# Side-chain swaps in a minibinder against FpoO

The target was subunit FpoO of the F420H2 dehydrogenase from Methanohalobium.

Target sequence: MADCELCGESLPTLCPVRVYAPRLIITYPEGVCKGLCPTCVKAAEDTYSKLDQSILSVSSGKCNLCGKPTRLYPVEVQIPSFKQGVEKVDMNLCRTCLEACHETHEKYHEKFEEAYH

Starting binder: NLFYYLKKMSERMKKVFYRVVKIYLKYAPDEEDPEEFFKLFLESLRNYAKNIEKFSDDEIEIIVDAMIAVYYILNN

All structures and binding outcomes here are computational predictions, and none was measured.

## I23L and E31Q

The predicted consequence of I23L with E31Q was weaker binding than the starting design, the first baseline. Binder Ile23 had rested against target Ile25, Ile26 and Pro29, while binder Glu31 formed a salt bridge with target Lys68. Leucine branches differently and glutamine has no charge, so either swap could have hurt. The mutant could not be placed reliably, leaving its new contacts unknown.

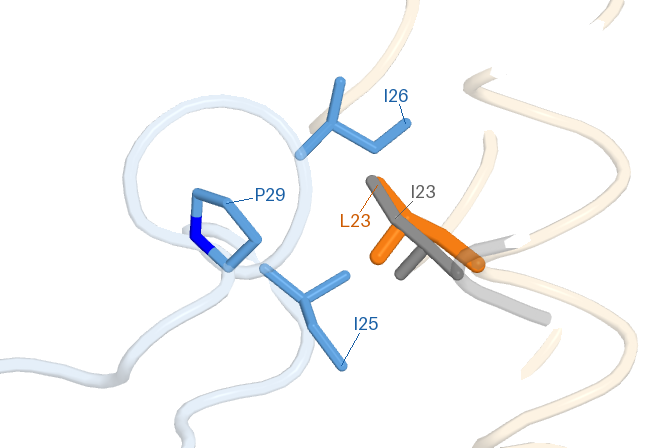
I23L beside target Ile25, Ile26 and Pro29, with the old side chain in gray, the new one in orange and target residues in blue. Dashes in these pictures mark polar contacts in a single prediction; the text follows the consensus of the predictions, so the two can differ.

## R19W and Y48K

Modelled binding for the R19W and Y48K mutant was far below the baseline. The binder's Arg19 had hydrogen-bonded to the backbone of target Ile26, and its Tyr48 had covered target Ile26 and Thr27. No trustworthy complex emerged. Tryptophan lacks arginine's flexible reach, and lysine makes a poor substitute for a ring, so both swaps plausibly loosened the hold on this target helix.

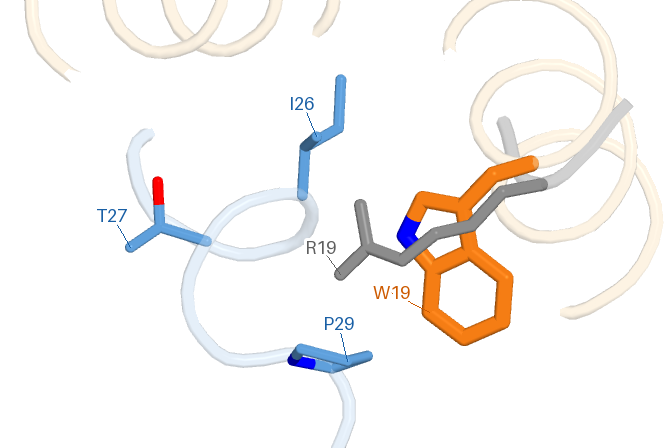
R19W with target Ile26, Thr27 and Pro29.

## E43S and S44E

Put simply, E43S with S44E was predicted to make the binder stick less tightly. Binder Glu43 had paired with target Arg23, and binder Ser44 had nestled against target Arg23 and Ile26, hydrogen-bonding to both backbones. Moving the acid along by one residue gave no dependable pose. I suspect glutamate fitted badly where a small hydroxyl had met backbone, though losing the original salt bridge could also explain it.

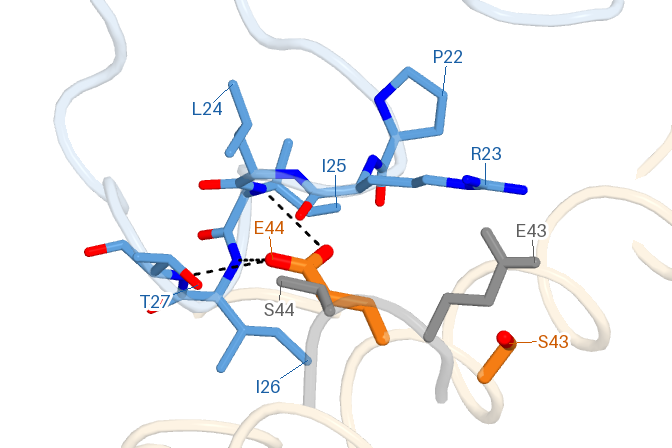
S44E and E43S with target residues Pro22 through Thr27.

## K15E and Y48H

K15E with Y48H strengthened predicted binding, and this mutant became the baseline. Binder position 15 made no consistent target contact before or after. The binder's new His48 still lay against target Ile26 and now hydrogen-bonded to target Thr27, which also gained a contact with binder Ile52.

A smaller, polar ring seems well suited to a spot where an isoleucine adjoins a threonine hydroxyl. That makes His48 the more visible explanation, but the charge reversal at 15 was never separated from it.

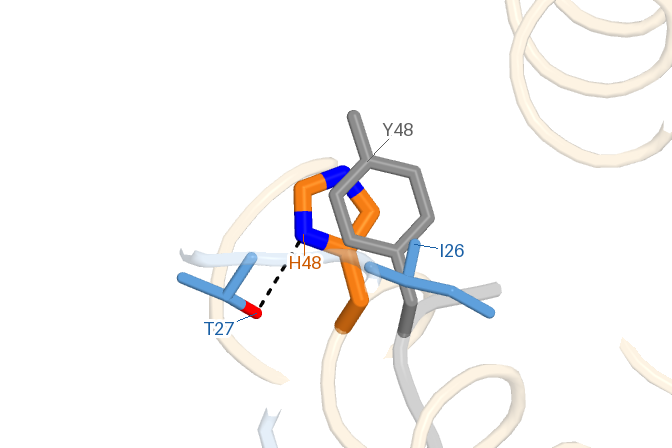
Y48H with target Ile26 and Thr27.

## E32Q and E43W

Computed binding for E32Q with E43W came out below the new baseline. The binder's Glu32 had hydrogen-bonded to target Thr70, and its Glu43 had bridged to target Arg23. The mutant's placement was uncertain. Glutamine can still hydrogen-bond, but tryptophan cannot form a salt bridge, and removing two acids may have reduced attraction to a site rich in basic residues.

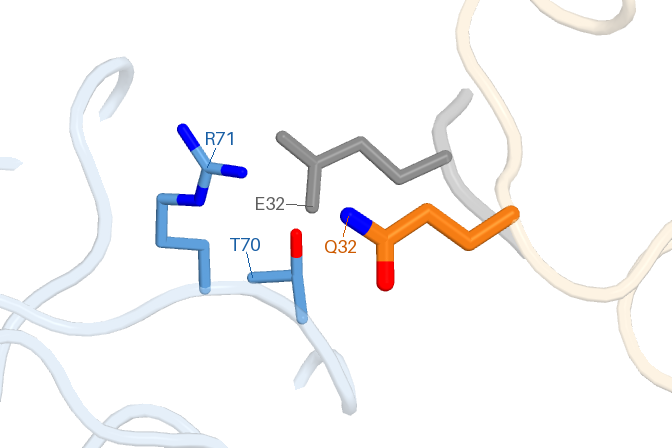
E32Q near target Thr70 and Arg71.

## E36D and E43S

With E36D and E43S, the binder was expected to hold the target less tightly. Binder Glu36 had leaned on target Pro69, a contact that aspartate, one carbon shorter, might struggle to keep. Serine at binder position 43 again removed the charge facing target Arg23. Without a reliable model of the complex, I could not divide the blame.

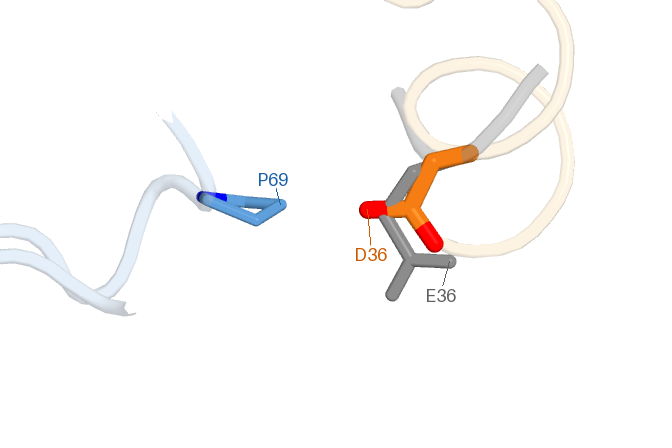
E36D with target Pro69.

## Y27M and E43H

The modelled consequence of Y27M with E43H was much weaker binding. Binder Tyr27 had done two jobs, packing against target Tyr20 and Ile25 and hydrogen-bonding to the backbone of target Pro29. Methionine is hydrophobic but has neither ring nor hydroxyl, and histidine cannot supply binder Glu43's negative charge. Both losses probably counted, although no clear binding arrangement emerged to check.

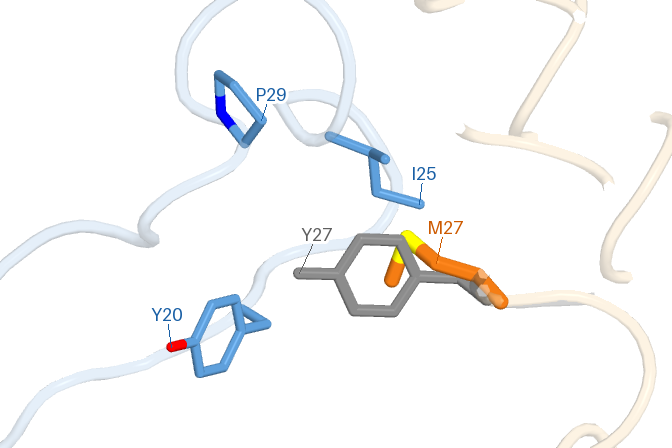
Y27M with target Tyr20, Ile25 and Pro29.

## Y27H and S44L

Predicted affinity for Y27H with S44L fell far short of the baseline, and the pose was unresolved. Histidine kept a ring at binder position 27, but a shorter, more polar one. Binder Ser44 had by now been hydrogen-bonding to the backbones of target Arg23, Ile25 and Ile26. Leucine's side chain can make no such bonds and probably crowded that close approach.

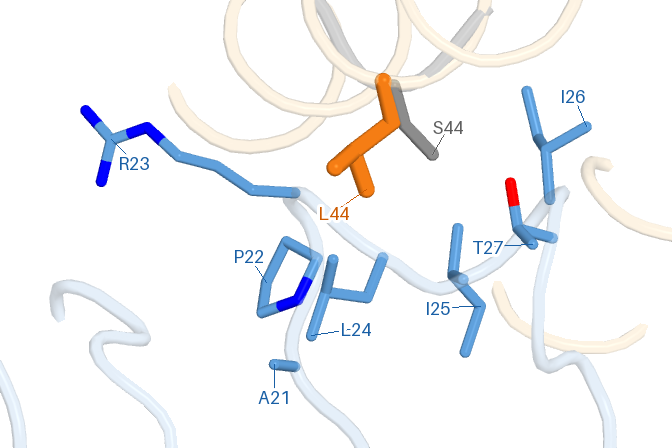
S44L, with the mutant overlaid on the earlier design's pose, beside target residues Ala21 through Thr27.

## L40D and H48S

L40D with H48S made the binder stick far less tightly in the prediction. Binder Leu40 had touched target Pro22, Arg23 and Pro69, linking a loop and a strand. Aspartate would put a charge against two nonpolar proline rings, while serine would give up most of binder His48's cover over target Ile26. These remain inferences, since the mutant found no convincing position.

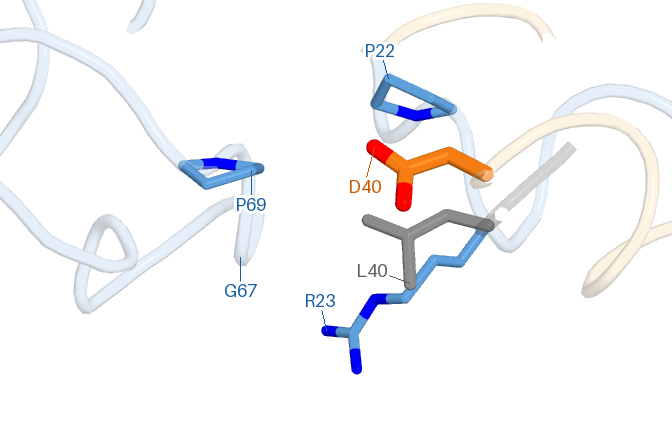
L40D with target Pro22, Arg23, Gly67 and Pro69.

## L40Q and L45Y

L40Q with L45Y weakened predicted binding. Binder Gln40 kept leucine's contacts with target Pro22 and Arg23 but lost Pro69. Binder Tyr45 only grazed target Ile26, which Leu45 had packed against. Binder Ile23 picked up a contact with target Ile26, evidently too little to compensate. Both leucines seem to have fitted these nonpolar surfaces better than their more polar replacements.

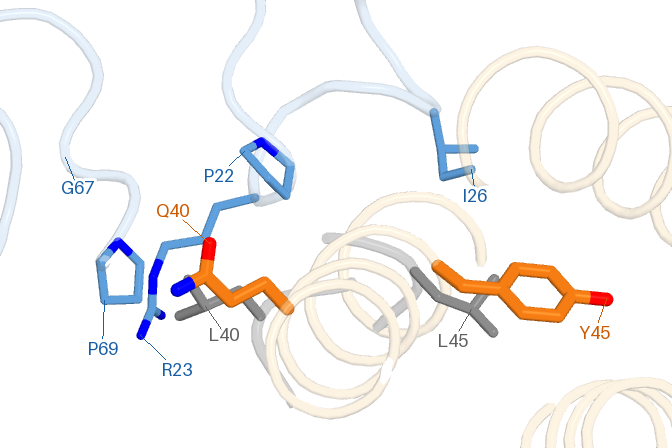
L40Q and L45Y with target Pro22, Arg23, Ile26, Gly67 and Pro69.

## L40F and H48Y

Binding for L40F with H48Y was computed to be far weaker than the baseline, with no credible pose. Restoring binder Tyr48 gave up histidine's hydrogen bond to target Thr27, although the starting design had tolerated tyrosine there. Phenylalanine kept binder position 40 hydrophobic, but may have been too bulky for the space by target Pro22 and Pro69.

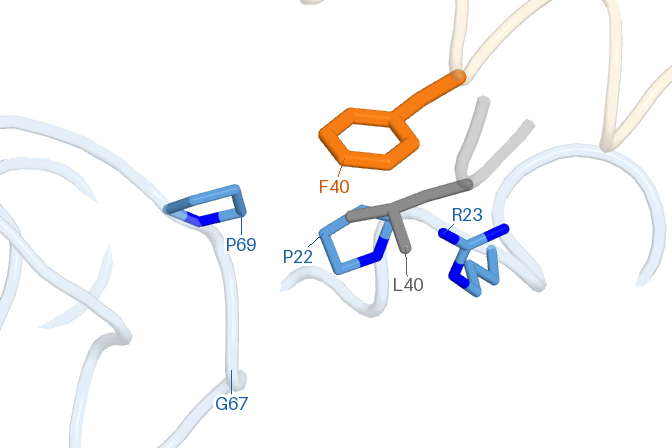
L40F with target Pro22, Arg23, Gly67 and Pro69.

## L40E and L45F

L40E with L45F left the binder with a much looser predicted grip. Glutamate at binder position 40 might in principle pair with target Arg23, but it would also sit against the prolines. Phenylalanine, like tyrosine earlier, may have been the wrong shape to replace binder Leu45 on target Ile26. The complex was too uncertain to show either effect.

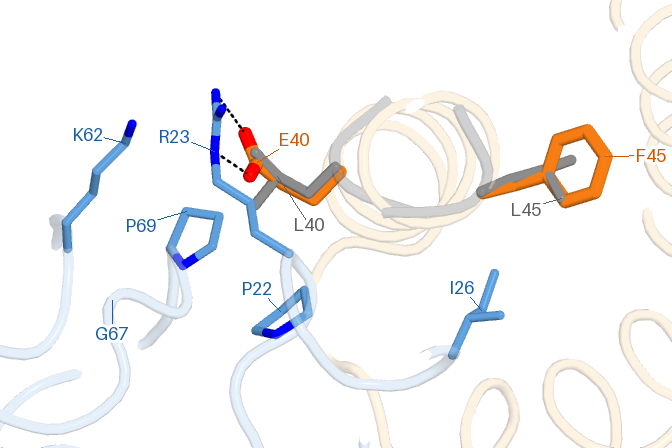
L40E and L45F with target Pro22, Arg23, Ile26, Lys62, Gly67 and Pro69.

## Y27V and F41H

The expected consequence of Y27V with F41H was a large loss of binding. The binder's Tyr27 and Phe41 had both packed against target Ile25, with Phe41 also reaching target Ile26. Valine is much shorter than tyrosine and histidine more polar than phenylalanine, so the pair likely stripped hydrophobic cover from those isoleucines. No reliable placement was found.

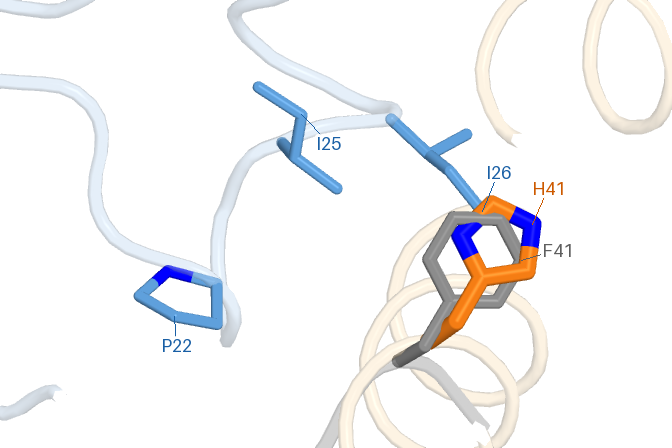
F41H with target Pro22, Ile25 and Ile26.

## F41A and E43A

Modelled affinity for F41A with E43A was far lower than the baseline, again without a settled pose. The alanines removed the binder's ring over target Ile25 and Ile26 and its charge opposite target Arg23. Both mutants that replaced binder Phe41 dropped steeply, suggesting that a large nonpolar side chain mattered there, though each carried a second swap.

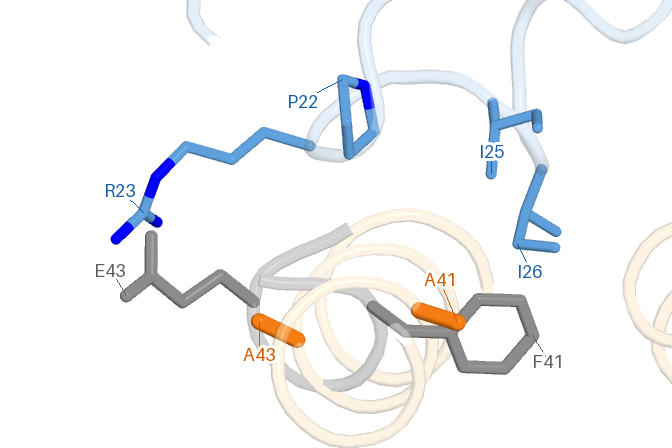
F41A and E43A with target Pro22, Arg23, Ile25 and Ile26.

## L40F and E43D

L40F with E43D was predicted to make the binder stick less tightly. Aspartate kept binder position 43 acidic but shortened its reach toward target Arg23, and phenylalanine again added bulk by the target prolines. The new contacts could not be established. The drop was smaller than when L40F accompanied H48Y, hinting that binder His48 was worth keeping.

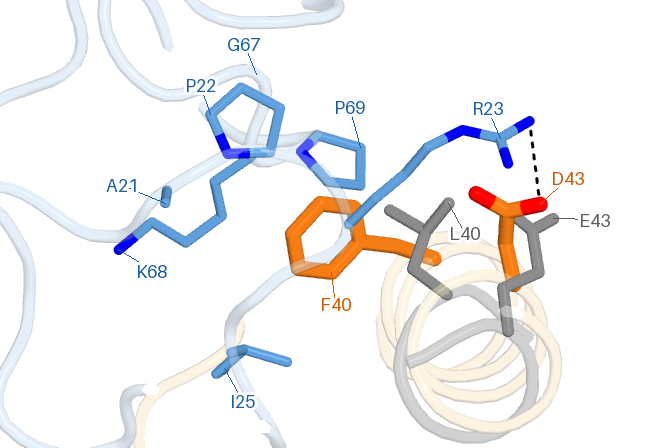
L40F and E43D with target Ala21, Pro22, Arg23, Ile25, Gly67, Lys68 and Pro69.

## D30K and D33M

D30K with D33M greatly strengthened predicted binding, making this mutant the baseline. Neither aspartate, both in a binder loop, had held a steady target contact, and the new Lys30 held none either. Binder Met33, however, settled onto target Ser60, Gly61, Pro69 and Thr70. A flexible, nonpolar side chain plausibly suited this patch of small, uncharged strand residues.

Nearby contacts shifted too. The backbone of binder Tyr27 hydrogen-bonded to target Lys68, binder Pro29 packed against that lysine, and binder Glu31 bridged to target Arg71. Hydrogen bonds from binder Glu32 to target Thr70 and from binder Ser44 to the target Ile25 backbone were lost. Met33 looks like the main contributor, but it was never tested apart from D30K.

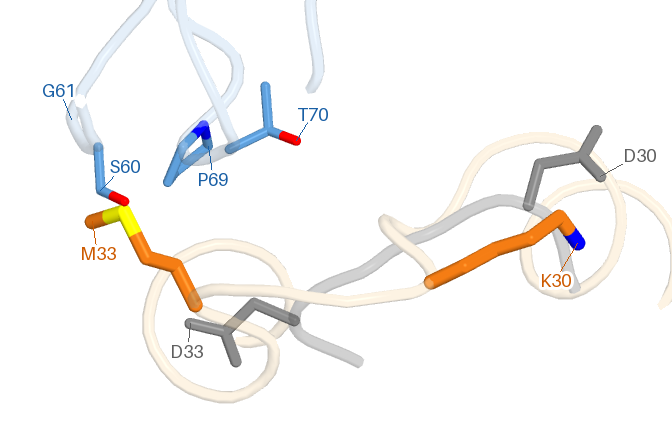
D33M and D30K with target Ser60, Gly61, Pro69 and Thr70.

## The resulting design

The best design overall carried K15E, D30K, D33M and Y48H. Its interface was confidently modelled, and its predicted binding was far stronger than the starting design's.

Final binder: NLFYYLKKMSERMKEVFYRVVKIYLKYAPKEEMPEEFFKLFLESLRNHAKNIEKFSDDEIEIIVDAMIAVYYILNN

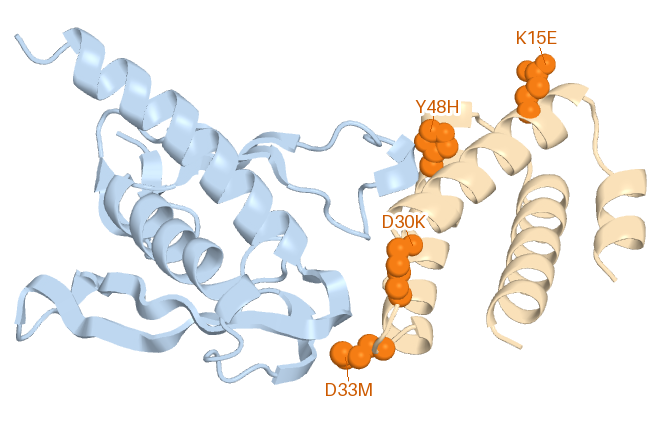
The whole final complex, with the target in pale blue, the binder in pale orange and side chains that differ from the start as orange spheres.

## What this target wants

Every swap came in a pair, so preferences at single positions are inferences. The predictions favored hydrophobic cover over target Ile25 and Ile26, supplied by binder Val20, Ile23, Tyr27, Phe41 and Leu45. They also favored a small hydroxyl at binder position 44 against the target backbone, and histidine at 48 beside target Thr27, with binder Ile52 alongside.

Around target Pro22 and Pro69, they favored leucine at binder position 40, supported by Glu36 and Phe37. Methionine at binder position 33 extended that packing toward target Ser60 and Gly61, while binder Glu31 and Glu32 paired with target Arg71. Every mutant that replaced binder Glu43 fared worse, although its salt bridge to target Arg23 was not among the final contacts.

The swaps to avoid, on these predictions, were those that shrank the binder's rings at 27 and 41, enlarged Ser44, put aromatics at 45, or made position 40 polar, charged or bulky.